Researcher: The binder covers an exposed strand and neighboring hydrophobic and cysteine-bearing loops on diphthamide biosynthesis protein 3 from Piroplasmida.

The target sequence is: MSTTLTNTESRLDYSTEIINEVGLAGFNDQLVYEIVKLSDCEYDSETETFYYLCPCGDIFELFLEDLLKGNNVAECPSCSLRIKIDLKPGDLDEYVQMRN

The starting 93-residue minibinder is: QSRRIRRLLHYKRIYRLVLLEVIRAARAVFGGDPSASLHYHLAEARRLAERNGGKGFAVRTRADMKNDRITATVYDFASKRALVMRFNVPPLQ

Predicted starting complex, target first:
């Protein structure tokens, strides 16, 4: 059974739903909080940095140079959560080519 | 690229507001405060609940920046119910 709540006291617009008997199988149970596709990150070519939003409200940062070295894990600077970038062969090539 | 950085900072600001609303809603629905569980992996949240008589929460938030939405899910171990909150992110100013 689902129950919807509406909050009229907040500036944020949102809906709510209550789900009974929810299994926890949808939560990520790997060693990291999330495995992230590189295409889902925001990229800044000037600093060569990939960004991904942390659930704590901070930002994961991964440098292209670190990814090129095989360091594909970022840790949030404000909390203990970590993400892993799911790199496929050739994923970084287009970013290296931007280095002109 | 500066637009992308401003968008990330906008989401960071909105995320703080989202977490406050999640806490308020979980108190209204479950009678408890999920603050201690905001950053735990599921396994950690479960272990905490087990040590606390089966009481506790697991919280997950996820940003869908493509569609300007944030989804928060609070799972209440005591009642085995989940509160799902789907936020529309205001446009970047």
């Amino acid at each position: 059974m689902s129950t919807t709540l509406t909050n009229t006291e907040s500036r944020l617009d949102y809906s709510t739903e209550i789900i009974n008997e929810v299994g926890l199988a949808g939560f990520n149970d790997q060693l990291v909080y999330e495995i992230v596709k590189l295409s889902d990150c925001e990229y800044d070519s000037e600093t060569e940095t990939f960004y991904y939003l942390c659930p704590c409200g901070d930002i994961f940062e991964l440098f292209l140079e670190d990814l090129l070295k095989g360091n594909n894990v970022a840790e949030c600077p404000s909390c203990s959560l970590r993400i892993k970038i799911d790199l496929k062969p050739g994923d970084l090539d287009e970013y290296v080519q931007m280095r002109n | 690229q500066s637009r992308r950085i401003r968008r990330l900072l906008h989401y960071k600001r909105i995320y703080r507001l989202v977490l406050l609303e999640v806490i308020r809603a979980a108190r209204a629905v479950f009678g408890g405060d999920p603050s201690a569980s905001l950053h735990y992996h599921l396994a950690e949240a479960r272990r905490l609940a087990e040590r606390n008589g089966g009481k506790g929460f697991a919280v997950r938030t996820r940003a869908d920046m493509k569609n300007d939405r944030i989804t928060a899910t609070v799972y209440d171990f005591a009642s085995k119910r989940a509160l799902v909150m789907r936020f529309n992110v205001p446009p970047l100013q």

Modeller: The structures and binding effects are all model predictions, and experiments might show otherwise. Each variant is compared with the template, the best design so far.

Researcher: What does V29W+H41A+T61M do? Binder V29 touches target I18, H41 meets target Y33 and L81, and T61's backbone hydrogen-bonds to target Y33.

Modeller: Predicted binding is improved, making this the template. W29 adds target T3, M61 adds target P55, and A41 keeps only faint contacts. Greater hydrophobic coverage may help, though no substitution is isolated.

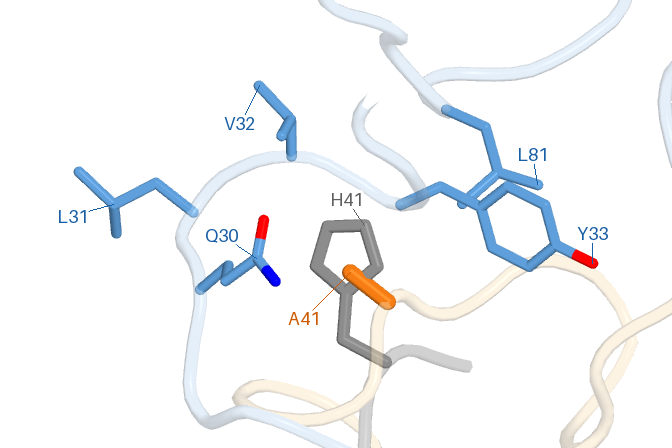
H41A beside target Q30 to Y33 and L81, with the old side chain gray, the new orange and target residues blue. Each close-up shows one of several predicted models, with close polar atoms joined by dashes; some don't hold up in repeat predictions, and the text doesn't count them.

Researcher: And R24T+A58H? Binder R24 hydrogen-bonds to target Y14, while A58 grazes target F27.

Modeller: Predicted binding is essentially unchanged, so the template stays. Neither new residue holds a contact, suggesting that hydrogen bond is dispensable.

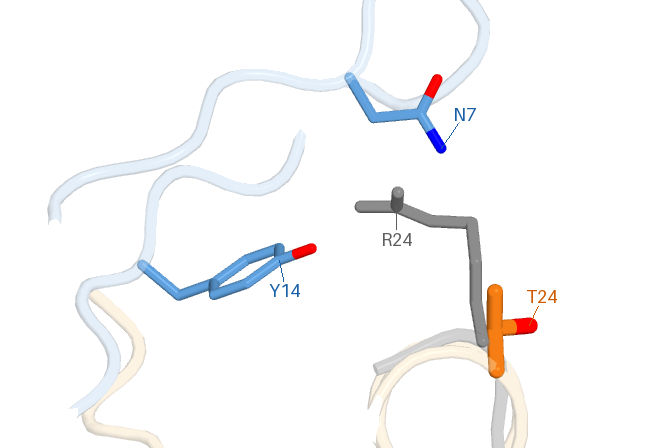
R24T near target N7 and Y14.

Researcher: What about A41W+R60Q? Binder loop residue A41 skims target Q30 to Y33, and R60 hydrogen-bonds to target G26's backbone.

Modeller: The calculation disfavors it. W41 meets target L31, while Q60 moves to target F27 and Y33. The bulky ring or lost arginine may suit this loop poorly.

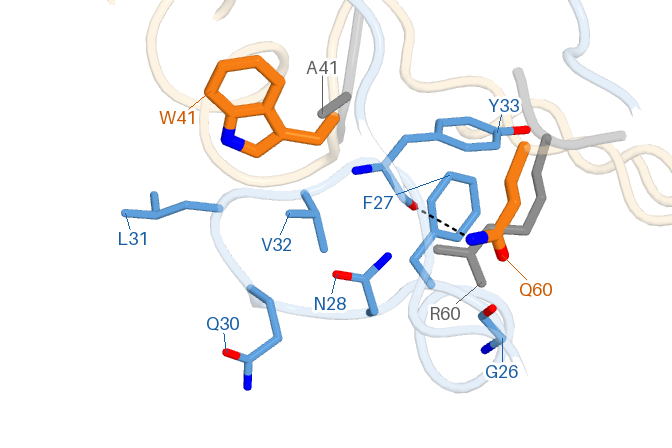
R60Q and A41W with target G26, F27, L31 and Y33.

Researcher: How does E21R+A43L fare? Binder E21 hydrogen-bonds to target N7 and Y14, and A43 brushes target D29 and Q30.

Modeller: It leaves predicted binding about unchanged. R21 rests against target Y14 without either bond, and L43 reaches target Q30 and L31, perhaps compensating.

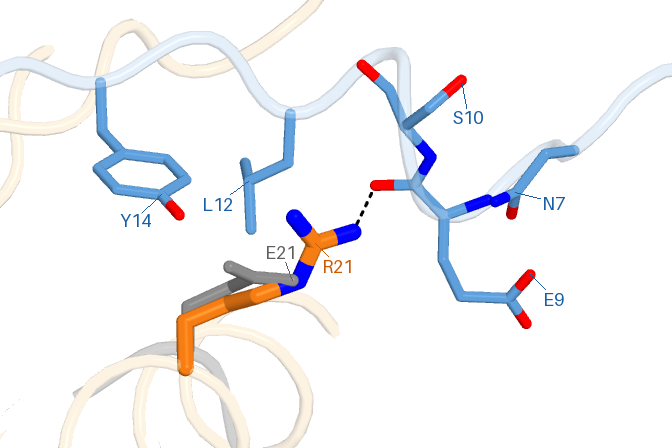
E21R near target N7, L12 and Y14.

Researcher: And R4A+Y75F? Binder R4 bonds with target E42 and Y43, while Y75 lies against target V22, L24 and F27.

Modeller: Predicted binding is again roughly unchanged. A4 touches target E42 without a salt bridge, and F75 retains target V22 and L24. Neither the charge nor the hydroxyl seems essential.

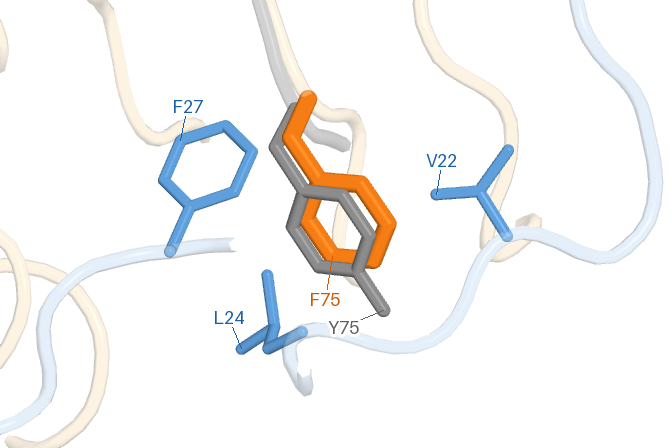
Y75F beside target V22, L24 and F27.

Researcher: What of K80V+A82F, in the binder's third strand? K80 pairs through its backbone with target E21 and V22, and A82 with target I19.

Modeller: Predicted binding is reduced. V80 loses its pairing, while F82 stays paired and leans on target I19 and L24. A rigid ring may fit awkwardly there, but the contacts leave the cause open.

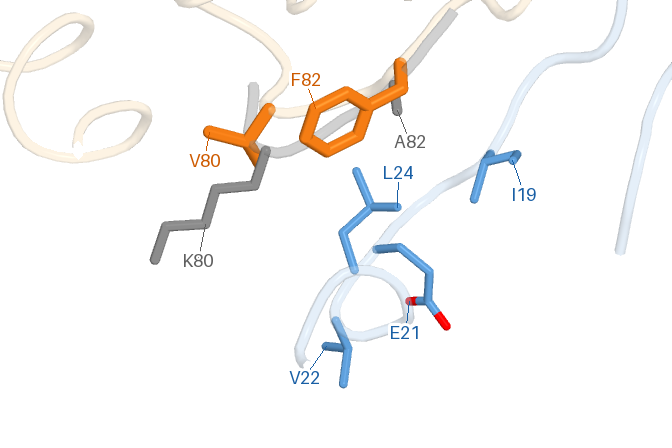
A82F and K80V with target I19, E21, V22 and L24.

Researcher: And L42N+T73D? Binder L42 contacts target F27 and N28, and T73 lightly meets the same F27.

Modeller: This is strongly disfavored by the calculation. The binder cannot be placed reliably, so its contacts are unknown. A negative charge beside that hydrophobic ring could be costly.

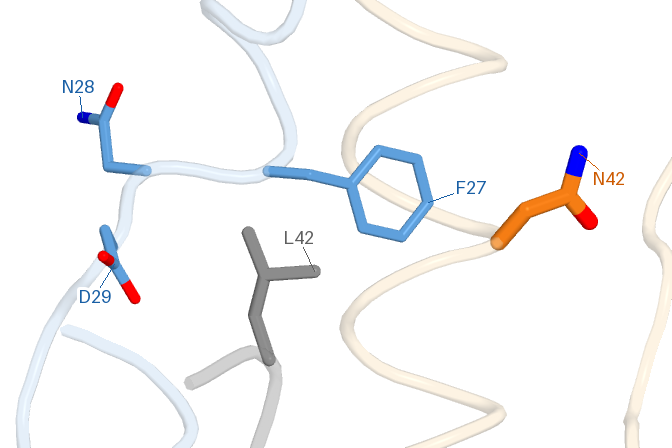
L42N laid onto the earlier design's pose, near target F27, N28 and D29.

Researcher: What about L19I+A43T+A82M? Binder L19 grazes target P55 and C56, A43 brushes target D29 and Q30, and A82 pairs with target I19.

Modeller: Predicted binding is practically unchanged, and the template stands. Binder I19 meets target C56, M82 adds target V22, and T43 remains peripheral. These additions apparently count for little.

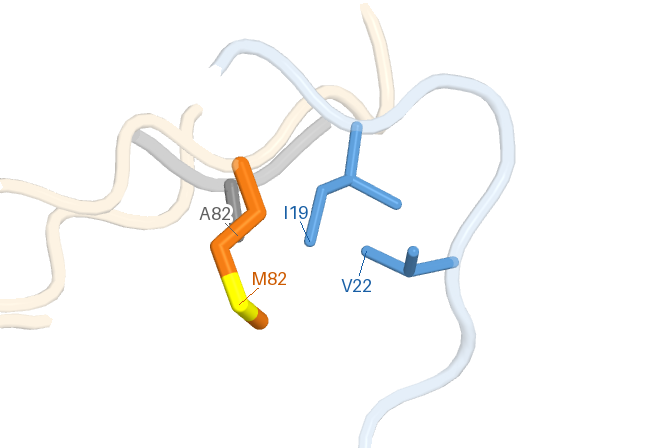
A82M beside target I19 and V22.

Researcher: How about A25Q+F77L+K80G? Binder A25 and F77 lack lasting contacts, while K80 pairs with target E21 and V22.

Modeller: The calculation favors it, and it becomes the template. Q25 hydrogen-bonds to target Y14 and lies against it, L77 grazes target L24, and G80 loses the pairing. Glutamine's reach from the first helix may outweigh that loss, though all three changed together.

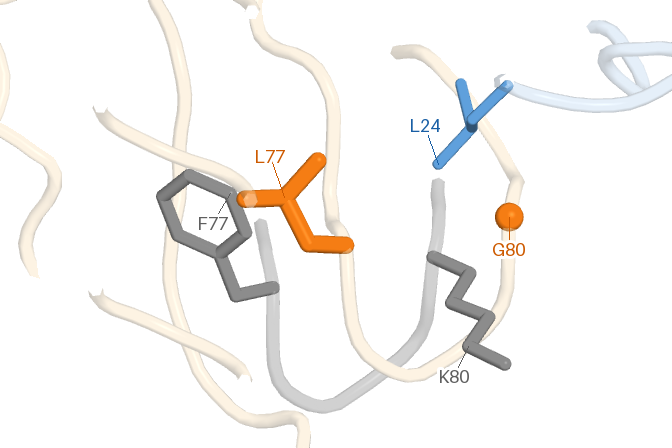
K80G and F77L with target L24.

Researcher: And H39F+V59L? Binder loop residue H39 touches target C79, and V59 skims target Y33.

Modeller: Predicted binding is improved, and both carry forward. F39 spans target C56 and C79, while L59 lightly meets target Y33 and P55. More nonpolar side chains plausibly suit this cysteine-rich patch.

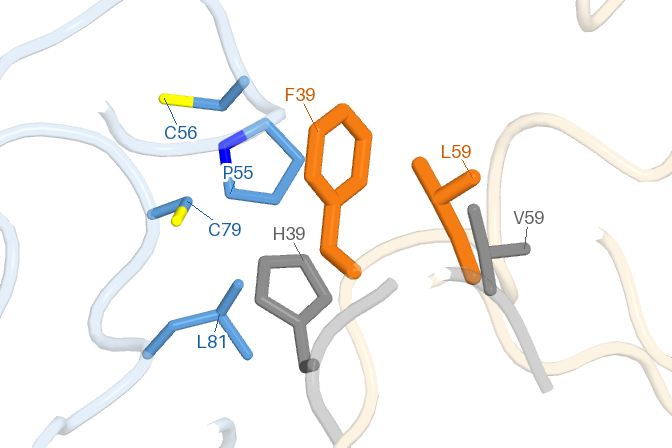
H39F and V59L near target P55, C56, C79 and L81.

Researcher: What does M65Y+V84I do? Binder M65 contacts target E42, while V84 pairs with target E17 and touches target I19.

Modeller: It is favored by the calculation and becomes the template. Y65 only brushes target E42 and L53, and I84 keeps valine's contacts. Elsewhere, binder R7 gains a salt bridge to target E42, and binder R60 bonds to target G26. Those gains or isoleucine's extra bulk may contribute.

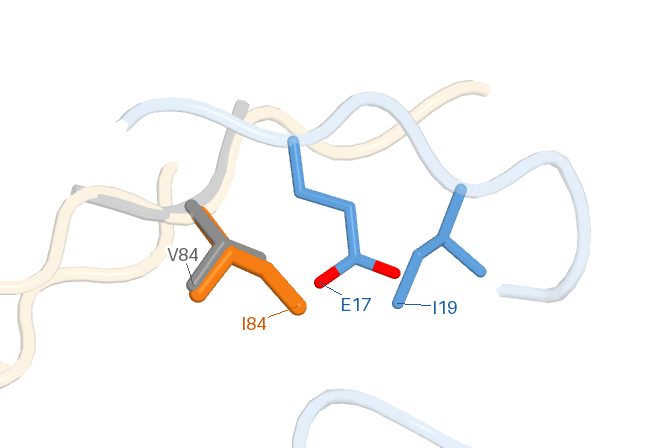
V84I beside target E17 and I19.

Researcher: And L42N+E44M, in the binder's second helix? L42 rests on target F27, and E44 grazes target L31.

Modeller: Predicted binding is about unchanged, so neither is kept. Both new residues retain those contacts. Asparagine's tolerance here suggests the earlier L42N+T73D loss came from T73D or the combination, although the template differed.

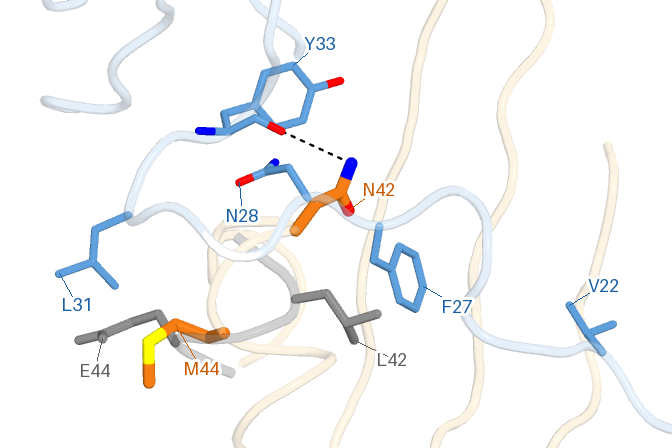
L42N and E44M near target F27, N28 and L31.

Researcher: What about R4L+R24V+I84Y? Binder R4 skims target E42, R24 skims target N7, and I84 meets target E17 and I19.

Modeller: Predicted binding is greatly reduced. L4 touches target E42 and D44, V24 holds no contact, and Y84 keeps isoleucine's partners. Binder I5 loses target Y51, and binder L8 loses target L53 and I59, suggesting a loosened first helix. Which substitution is responsible is unclear.

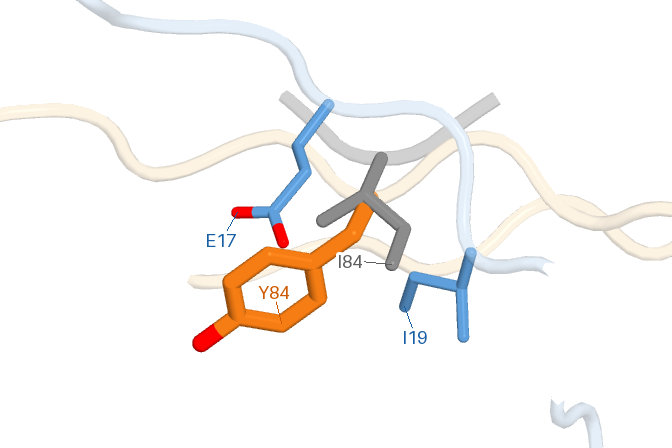
I84Y beside target E17 and I19.

Researcher: And F39L+L83R+I84R? Binder F39 covers target P55 and C56, L83 covers target T16 and I18, and I84 meets target E17 and I19.

Modeller: This variant is disfavored by the calculation. L39 trades target C56 for L81, R83 loses target T16, and R84 keeps isoleucine's partners. Binder W29 also leaves target I18. Adjacent charges probably suit this hydrophobic stretch poorly.

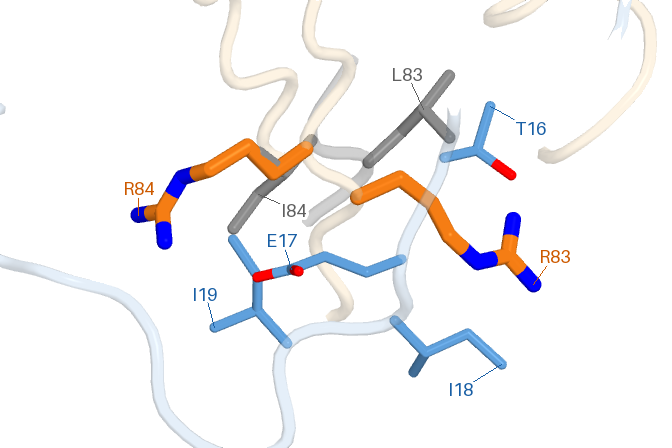
I84R and L83R along target T16 to I19.

Researcher: How does Y15R+E21D+I84A fare? Binder Y15 covers target L53 to P55, E21 hydrogen-bonds to target N7 and Y14, and I84 touches target I19.

Modeller: Predicted binding is sharply reduced, and the binder shifts position. R15 turns to target C56 through D58 and S78, D21 loses both hydrogen bonds, and A84 stays paired but loses target I19. Weakening several anchors together may explain it.

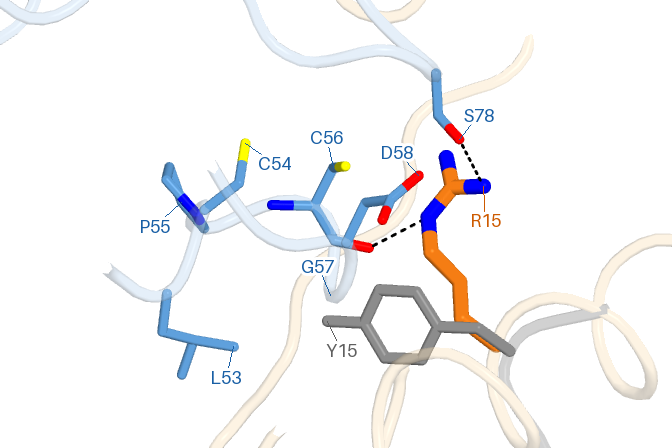
Y15R with target L53 to D58 and S78.

Researcher: And Y15Q+L19R+W29A? Along the binder's first helix, Y15 covers target L53 to P55, L19 meets target C56, and W29 meets target I18.

Modeller: The calculation strongly disfavors it. Q15 keeps target L53 and bonds to target C54's backbone, and R19 still meets target C56. A29 scarcely reaches target I18, which binder F30 also loses. Reduced hydrophobic coverage is a likely cause.

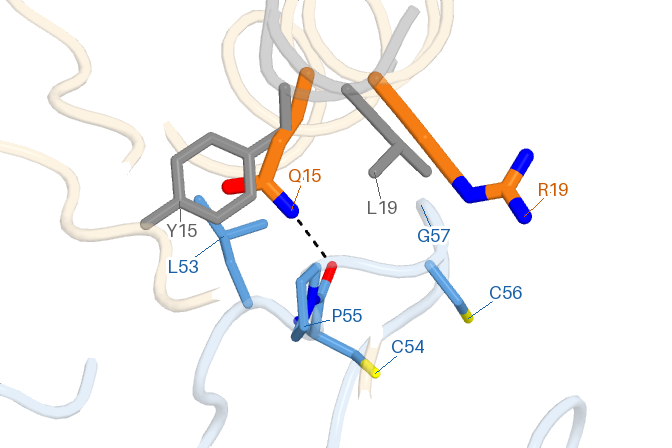
Y15Q and L19R near target L53 to G57.

Researcher: Which design is best overall?

Modeller: It carries A25Q+V29W+H39F+H41A+V59L+T61M+M65Y+F77L+K80G+V84I. Predicted binding is greatly improved over the start, and the interface is confidently modelled.

Its sequence is: QSRRIRRLLHYKRIYRLVLLEVIRQARAWFGGDPSASLFYALAEARRLAERNGGKGFALRMRADYKNDRITATVYDLASGRALIMRFNVPPLQ

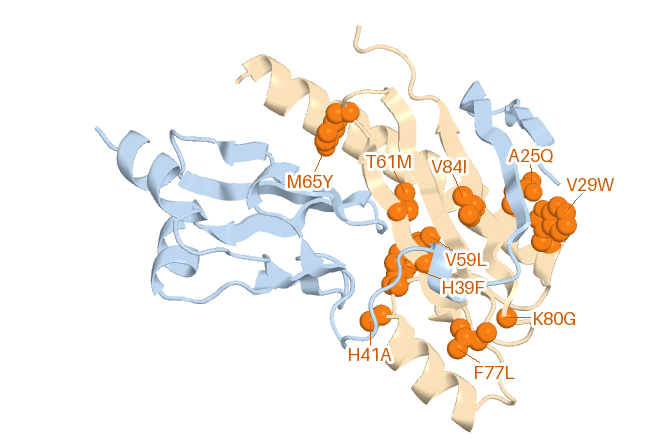
The final complex, with the target pale blue, the binder pale orange and side chains that differ from the start as orange spheres.

Researcher: What does this target want from a binder?

Modeller: The predictions favor a paired strand flanked by hydrophobic contacts. Binder positions 82, 84, 86 and 88 pair through their backbones with target I19, E17, S15 and D13, with aliphatic side chains preferred at binder 83 and 84.

The favored design places aromatic binder Y15 and F39 over target L53 to C56, and binder W29 on target I18. Nonpolar binder L8 covers target Y51, L53 and I59, while binder L59 and M61 meet target P55. Binder E21 and Q25 supply polar groups long enough to reach target Y14.

The cautions are less certain, because substitutions came in groups. The predictions discourage aspartate at binder 73 near target F27, arginines at binder 83 and 84, large rings at 41, 82 or 84, and stripping the rings from 15 and 29.